Mutating a minibinder against a putative quinol monooxygenase

Our starting design is a 90-residue minibinder that lays its second helix across a largely helical, hydrophobic face of the target, a putative quinol monooxygenase from Aliamphritea.

Target sequence: MAITRINQFQASSGNEENMQLFLLSLVPYISGSPGCISCEVLRNDDNPSQCIVLERWESKDAHRASVANFPQKDMHAAMVLFTTSPQGWYYSPVAEQAAI

Starting design: QSSLEKQIKRQAKQLKTVQKLLKEAKKNGSSEEEIKALKVIIKFFLIFFLRLLKKLGDDDDDDDDFFSFDDDDDDFLFLFFDDDDDDDDQ

Computed backbone of the complex, before any changes:
């Protein structure tokens, strides 16, 4: 029922901190979107130029709506922070798991 | 302090960090693109910060779209920052 969305980001050279701040600045928008359960920004400790945004959503449609409602002009302006377009995938739980 | 006040303090700290980065980027001659990206970051932190302040002031059902602030990034951001020296004569 709940779905996980993982979005992966690779910072362009010299923009590691800027990318992290950009992703953190999105957390209130994502967390406040209808159907968002949680949102967390994680840094790869072995390669700090890589981050993921780990999101839990009530449905894929809720996540798609949040993407559709995001201002594309601002996303485009932020693309200088990344080496390539960010990538993302949906993940389902393999089995029922306790929530905390 | 309340959970809302803790959020406000956290957002103020992050906003201050990005303001400093923007000031340094302008001083060091960073590209127009990088400066614009920093301004977007400040815009998003500021929008949320203002919404938290509205909640503190009992004004919580004026939640428009998160991005209902318009397009005048520089003007709006200028109102909240001293900008980097205010000797910009333009």

The binder's Ile41, Phe44 and Phe45 cover a patch that includes the target's Leu21, Phe22, Leu24 and Leu26, while its Lys43 forms a salt bridge with target Asp74. The first helix and a loop reach the edges of the site. However plausible they look, all structures and binding effects here are computed, not measured. Each step is compared with the best design so far, which we call the parent sequence.

Problem. Can we put arginine in place of Phe45 without losing binding?

Solution. No, predicted binding drops sharply. Phe45 lies against target Leu21, Leu24 and Ser25, whereas arginine keeps only Ser25, and the binder shifts. A charged side chain is probably a poor cover for these leucines. We keep the parent sequence.

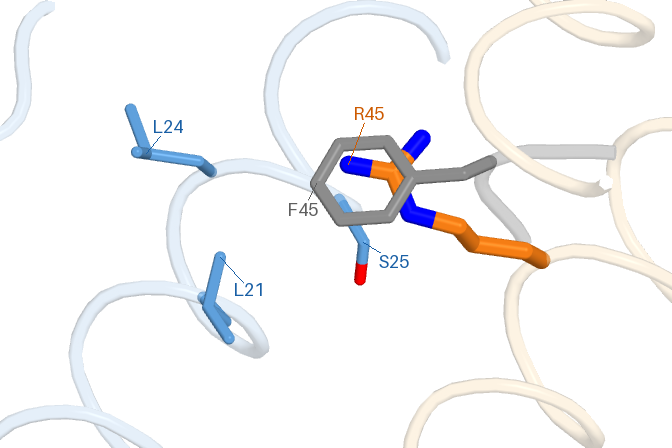
Arginine in place of Phe45 near target Leu21, Leu24 and Ser25, with the old side chain gray, the new one orange and target residues blue. In every panel, a dashed line is a polar contact in that particular model; the text counts only contacts that most of the models share.

Problem. Does methionine in place of Phe66 give the target a stronger partner?

Solution. No, a roughly equivalent one is predicted. This loop position loses its hold on target Tyr29, and neighbouring Phe67 lets go of target Tyr29 and Pro71. These contacts seem to contribute little. Phe66 stays.

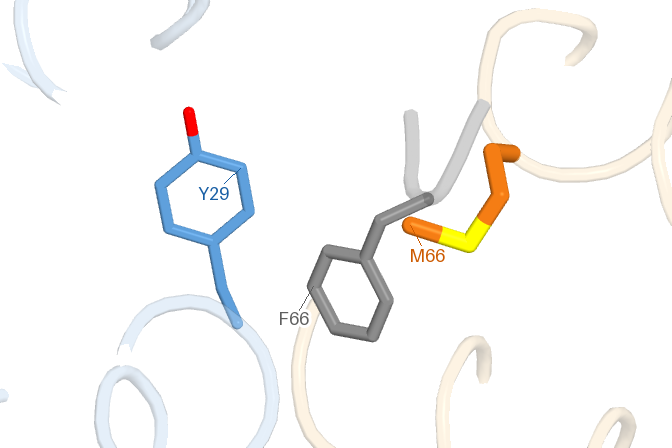
Methionine in place of Phe66, with target Tyr29.

Problem. Take tryptophan in place of Thr17, leucine in place of Val40 and serine in place of Ile41. Beneficial, detrimental or neutral?

Solution. Strongly detrimental, by prediction. Trp17 settles against target Glu17 and Leu21, and Leu40 adds target Phe22 to its contact with Asp74. But Ser41 only grazes target Leu21 and Phe22, where isoleucine fits snugly. Losing that hydrophobic cover may be the cost, though the mutations are not separated. None is kept.

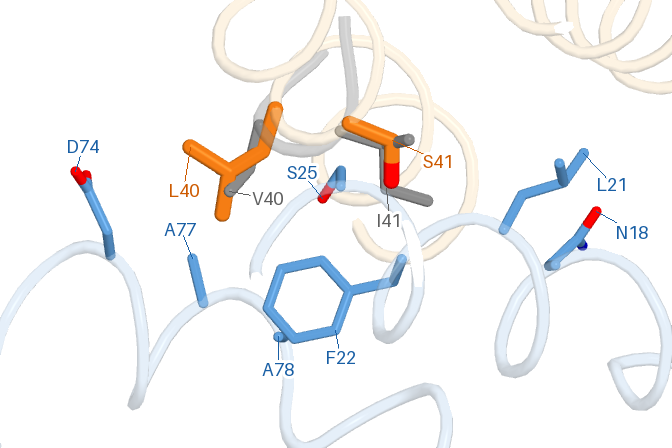
Serine in place of Ile41 and leucine in place of Val40, near target Leu21, Phe22 and Asp74.

Problem. If we introduce leucine in place of Ile41, should we expect improvement?

Solution. No, expect a steep decline. The model finds no reliable placement for the binder, so we have no new contacts to read. Leucine matches isoleucine in size and hydrophobicity but branches farther from the backbone, which suggests that shape matters beside target Leu21 and Phe22. Ile41 stays.

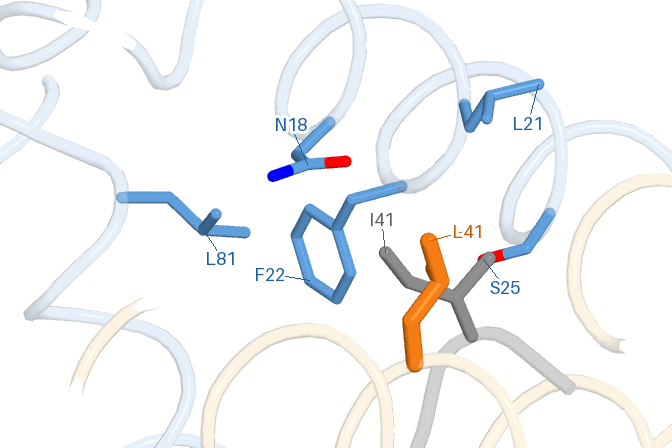
Leucine in place of Ile41, with target Asn18, Leu21, Phe22, Ser25 and Leu81.

Problem. Is isoleucine in place of Phe66 a favourable change?

Solution. It is predicted to be neither favourable nor harmful. Like methionine, isoleucine makes no lasting contact with target Tyr29, so the aromatic pairing again looks dispensable. The parent sequence stands.

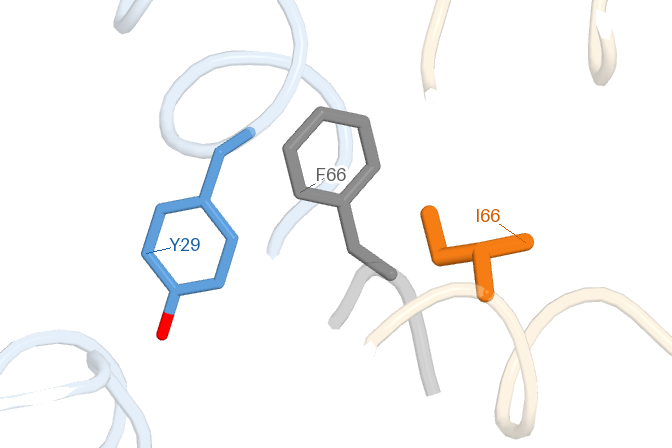
Isoleucine in place of Phe66, with target Tyr29.

Problem. Can we put asparagine in place of Phe48 without losing binding?

Solution. Yes, predicted binding improves. Asparagine keeps the contact with target Pro28 and adds a hydrogen bond to the backbone of target Ser25. Elsewhere, binder Leu38 now meets target Asn18. A small polar group appears to suit this rim better than a large ring. Asn48 enters the parent sequence.

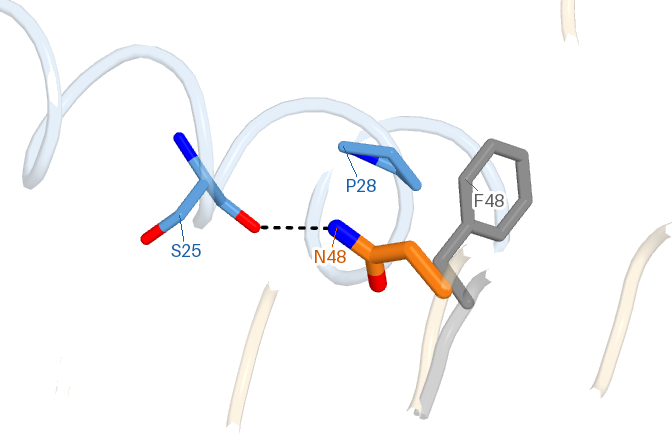
Asparagine in place of Phe48, with target Ser25 and Pro28.

Problem. Do tyrosine in place of Val18, tyrosine in place of Glu33 and leucine in place of Phe44 make a stronger partner?

Solution. No, a far weaker one is predicted, with no dependable binding position. In the parent sequence, Val18 touches target Leu21, Glu33 touches Val80, and Phe44 sits among Phe22, Leu26, Phe70 and Asp74. The tyrosines might crowd the interface, or leucine might underfill it; this step cannot say. We discard all three.

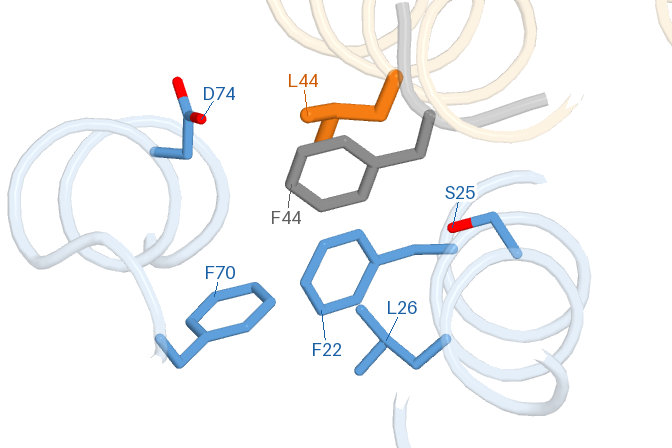
Leucine in place of Phe44, laid onto the earlier design's pose, with target Phe22, Leu26, Phe70 and Asp74.

Problem. Take isoleucine in place of Leu4, glutamine in place of Glu34 and aspartate in place of Asn48. Which label fits: beneficial, detrimental or neutral?

Solution. Neutral, as modelled. Position 4 has no regular partner either way. Gln34 keeps the hydrogen bond to target Asn15 but leaves Val80. Asp48 still touches target Pro28 but loses the bond to Ser25, so that bond may not be the whole reason asparagine helps. Nothing is carried forward.

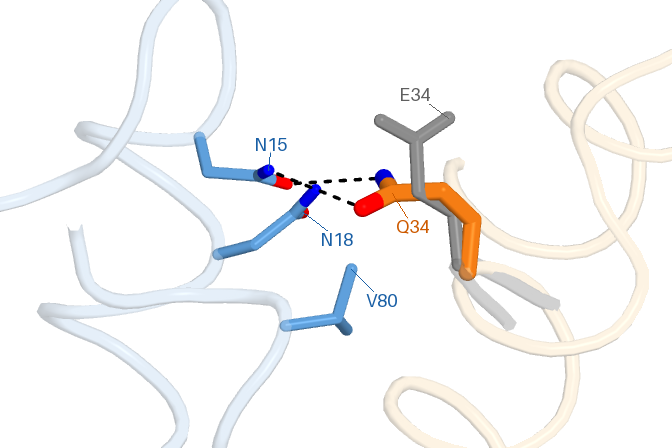
Glutamine in place of Glu34, with target Asn15, Asn18 and Val80.

Problem. With arginine in place of Thr17, valine in place of Phe49 and asparagine in place of Gln90, should we expect improvement?

Solution. Yes, improvement is expected. Thr17 hardly reaches the target, but the longer, positively charged arginine forms a salt bridge with the target's Glu17. Positions 49 and 90 make no lasting contact before or after. The bridge is the likeliest explanation, though arginine is not tested alone. All three join the parent sequence.

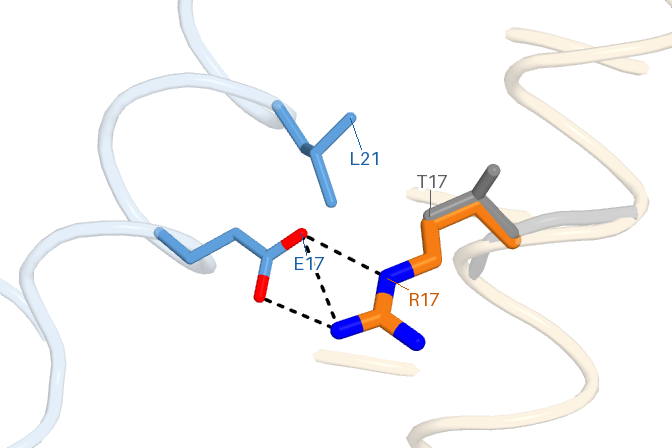
Arginine in place of Thr17, with target Glu17 and Leu21.

Problem. Is it favourable to put asparagine in place of the binder's Leu21, glutamine in place of Glu34 and leucine in place of Phe45?

Solution. The prediction is neutral. Asn21 trades a simple contact with target Glu17 for hydrogen bonds to Glu17 and Asn18, and Gln34 bonds to target Asn15. Leu45 keeps target Ser25 but loses Leu21 and Leu24. Polar gains may offset a hydrophobic loss. The parent sequence is unchanged.

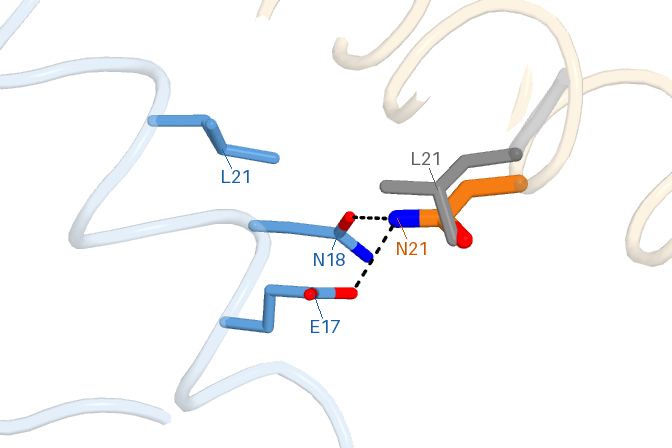
Asparagine in place of binder Leu21, with target Glu17, Asn18 and Leu21.

Problem. Can we put threonine in place of Gln11, tyrosine in place of Gln14 and glycine in place of Asp61 without losing binding?

Solution. Yes, predicted binding holds about steady. Tyr14 rests on target Leu21 and Leu24, which glutamine only brushes. Thr11 gives up a faint touch on target Pro28, and position 61 has no settled partner. The added contact brings no clear net gain, and we keep none of them.

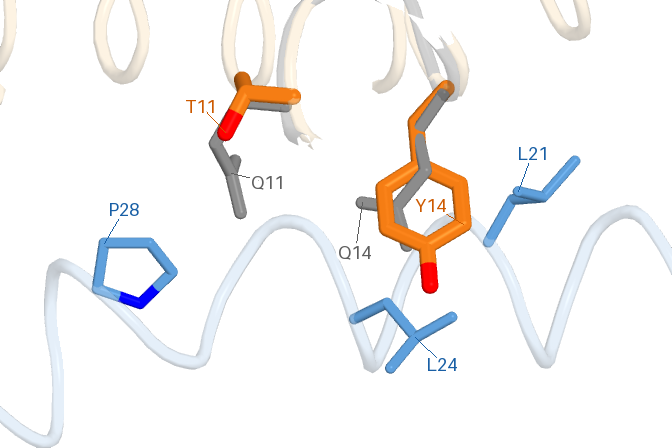
Tyrosine in place of Gln14 and threonine in place of Gln11, with target Leu21, Leu24 and Pro28.

Problem. Do asparagine in place of the binder's Leu21, tryptophan in place of Val40 and leucine in place of Phe45 give a stronger partner?

Solution. No, the model gives a much weaker one. Asn21 and Leu45 behave as before, and Trp40 reaches target Ala77 as well as Asp74. However, binder Lys43 loses its salt bridge, Ile41 leaves target Leu21, and Phe44 leaves target Phe22. The bulky tryptophan may disturb its neighbours, but Gln34 is also absent compared with the earlier neutral trio. We keep the parent sequence.

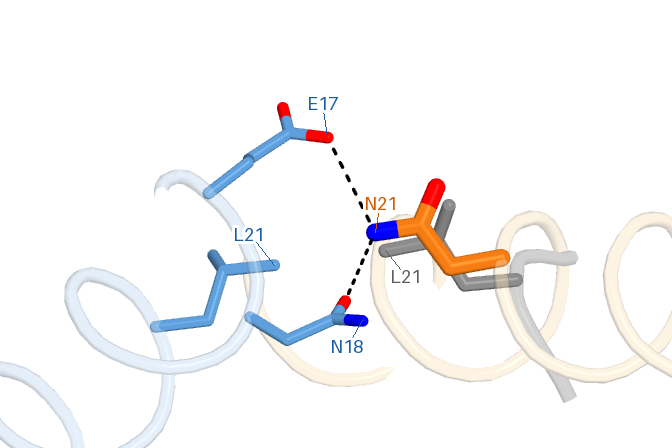
Asparagine in place of binder Leu21, beside target Glu17, Asn18 and Leu21.

Problem. Choose a label for leucine in place of Gln1, glutamine in place of Glu34 and leucine in place of Phe45: beneficial, detrimental or neutral?

Solution. Markedly detrimental, in the model. Position 1 has no stable contact, and Gln34 again bonds to target Asn15. Leu45 again misses the target's leucines, this time without Asn21 to offer possible compensation. Binder Leu38 and Phe44 also lose target Asn18 and Phe22, respectively. We drop the set.

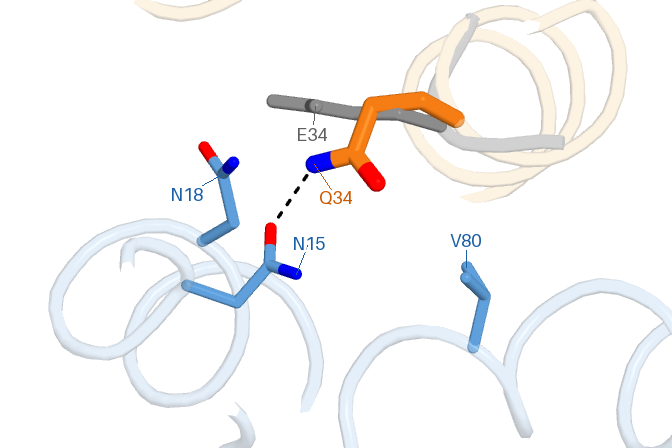
Glutamine in place of Glu34, beside target Asn15, Asn18 and Val80.

Problem. If we introduce only leucine in place of Phe45, should the binder improve?

Solution. No, expect a decline. Leucine touches only target Ser25, and a new contact between binder Gln14 and target Leu24 does not make up the loss. Since arginine also loses target Leu21 and Leu24, this position seems to need both reach and hydrophobicity. The decline is milder than in the previous step, a gap the contacts do not fully explain. Phe45 stays.

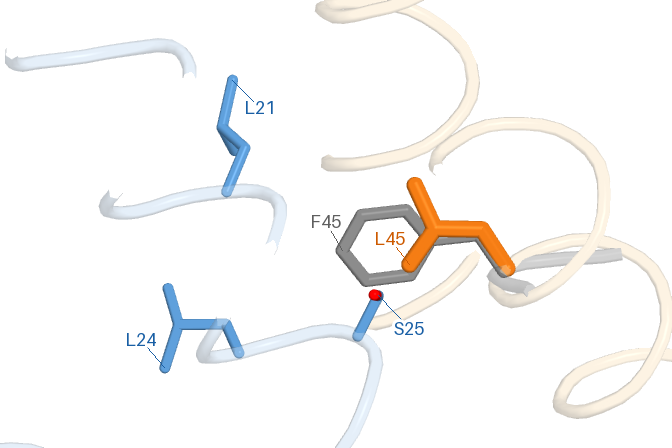
Leucine in place of Phe45, with target Leu21, Leu24 and Ser25.

Problem. Is leucine in place of Phe44, on its own, favourable?

Solution. It is predicted to make little difference. Leucine keeps target Phe22 and Phe70 and gains Ser25, while giving up Leu26, Pro71 and Asp74 as the binder shifts. A smaller hydrophobic residue apparently serves here. That casts suspicion on the tyrosines tried with it earlier, although the parent sequence has since changed. We retain Phe44.

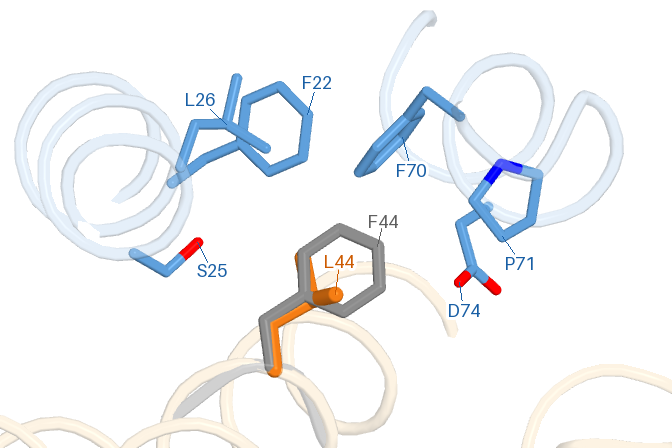
Leucine in place of Phe44, with target Phe22, Ser25, Leu26, Phe70, Pro71 and Asp74.

Problem. Can we put glutamine in place of Glu34, alone, without losing binding?

Solution. Yes, predicted binding stays about level. Glutamate only skims target Asn15, Asn18 and Val80, while glutamine hydrogen bonds to Asn15 and the binder moves. An exposed hydrogen bond may gain little over bonding to water. Glu34 stays.

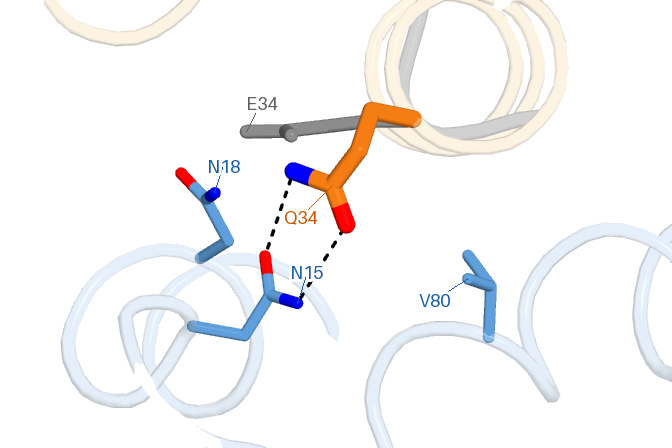
Glutamine in place of Glu34 as a single mutation, with target Asn15, Asn18 and Val80.

The best design overall carries Arg17, Asn48, Val49 and Asn90. It is predicted to bind far better than the start, with a confidently modelled interface.

Final design: QSSLEKQIKRQAKQLKRVQKLLKEAKKNGSSEEEIKALKVIIKFFLINVLRLLKKLGDDDDDDDDFFSFDDDDDDFLFLFFDDDDDDDDN

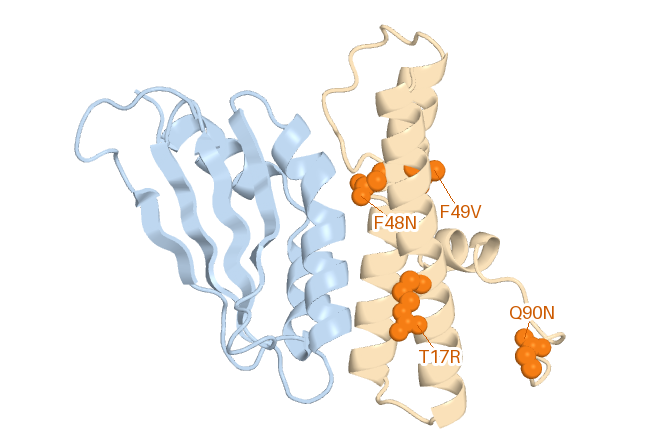
The whole final complex, with the target pale blue, the binder pale orange and side chains that differ from the start as orange spheres.

What does this target want? The predictions favor a well-fitted hydrophobic centre on the binder's second helix: isoleucine at 41 against target Leu21 and Phe22, phenylalanine at 45 over target Leu21 and Leu24, and phenylalanine or leucine at 44 against target Phe22 and Phe70. Around it they favor polar partners, namely asparagine at 48 beside target Ser25 and Pro28, and probably arginine at 17 facing target Glu17. Lys43 keeps its bridge to target Asp74, though it is never itself mutated. Positions 34 and 66 tolerate the changes tried.

The predictions argue against leucine at 41 and against arginine or leucine at 45. Serine at 41, larger residues at 40 and tyrosines at 18 and 33 also deserve caution, although each appears only alongside other mutations.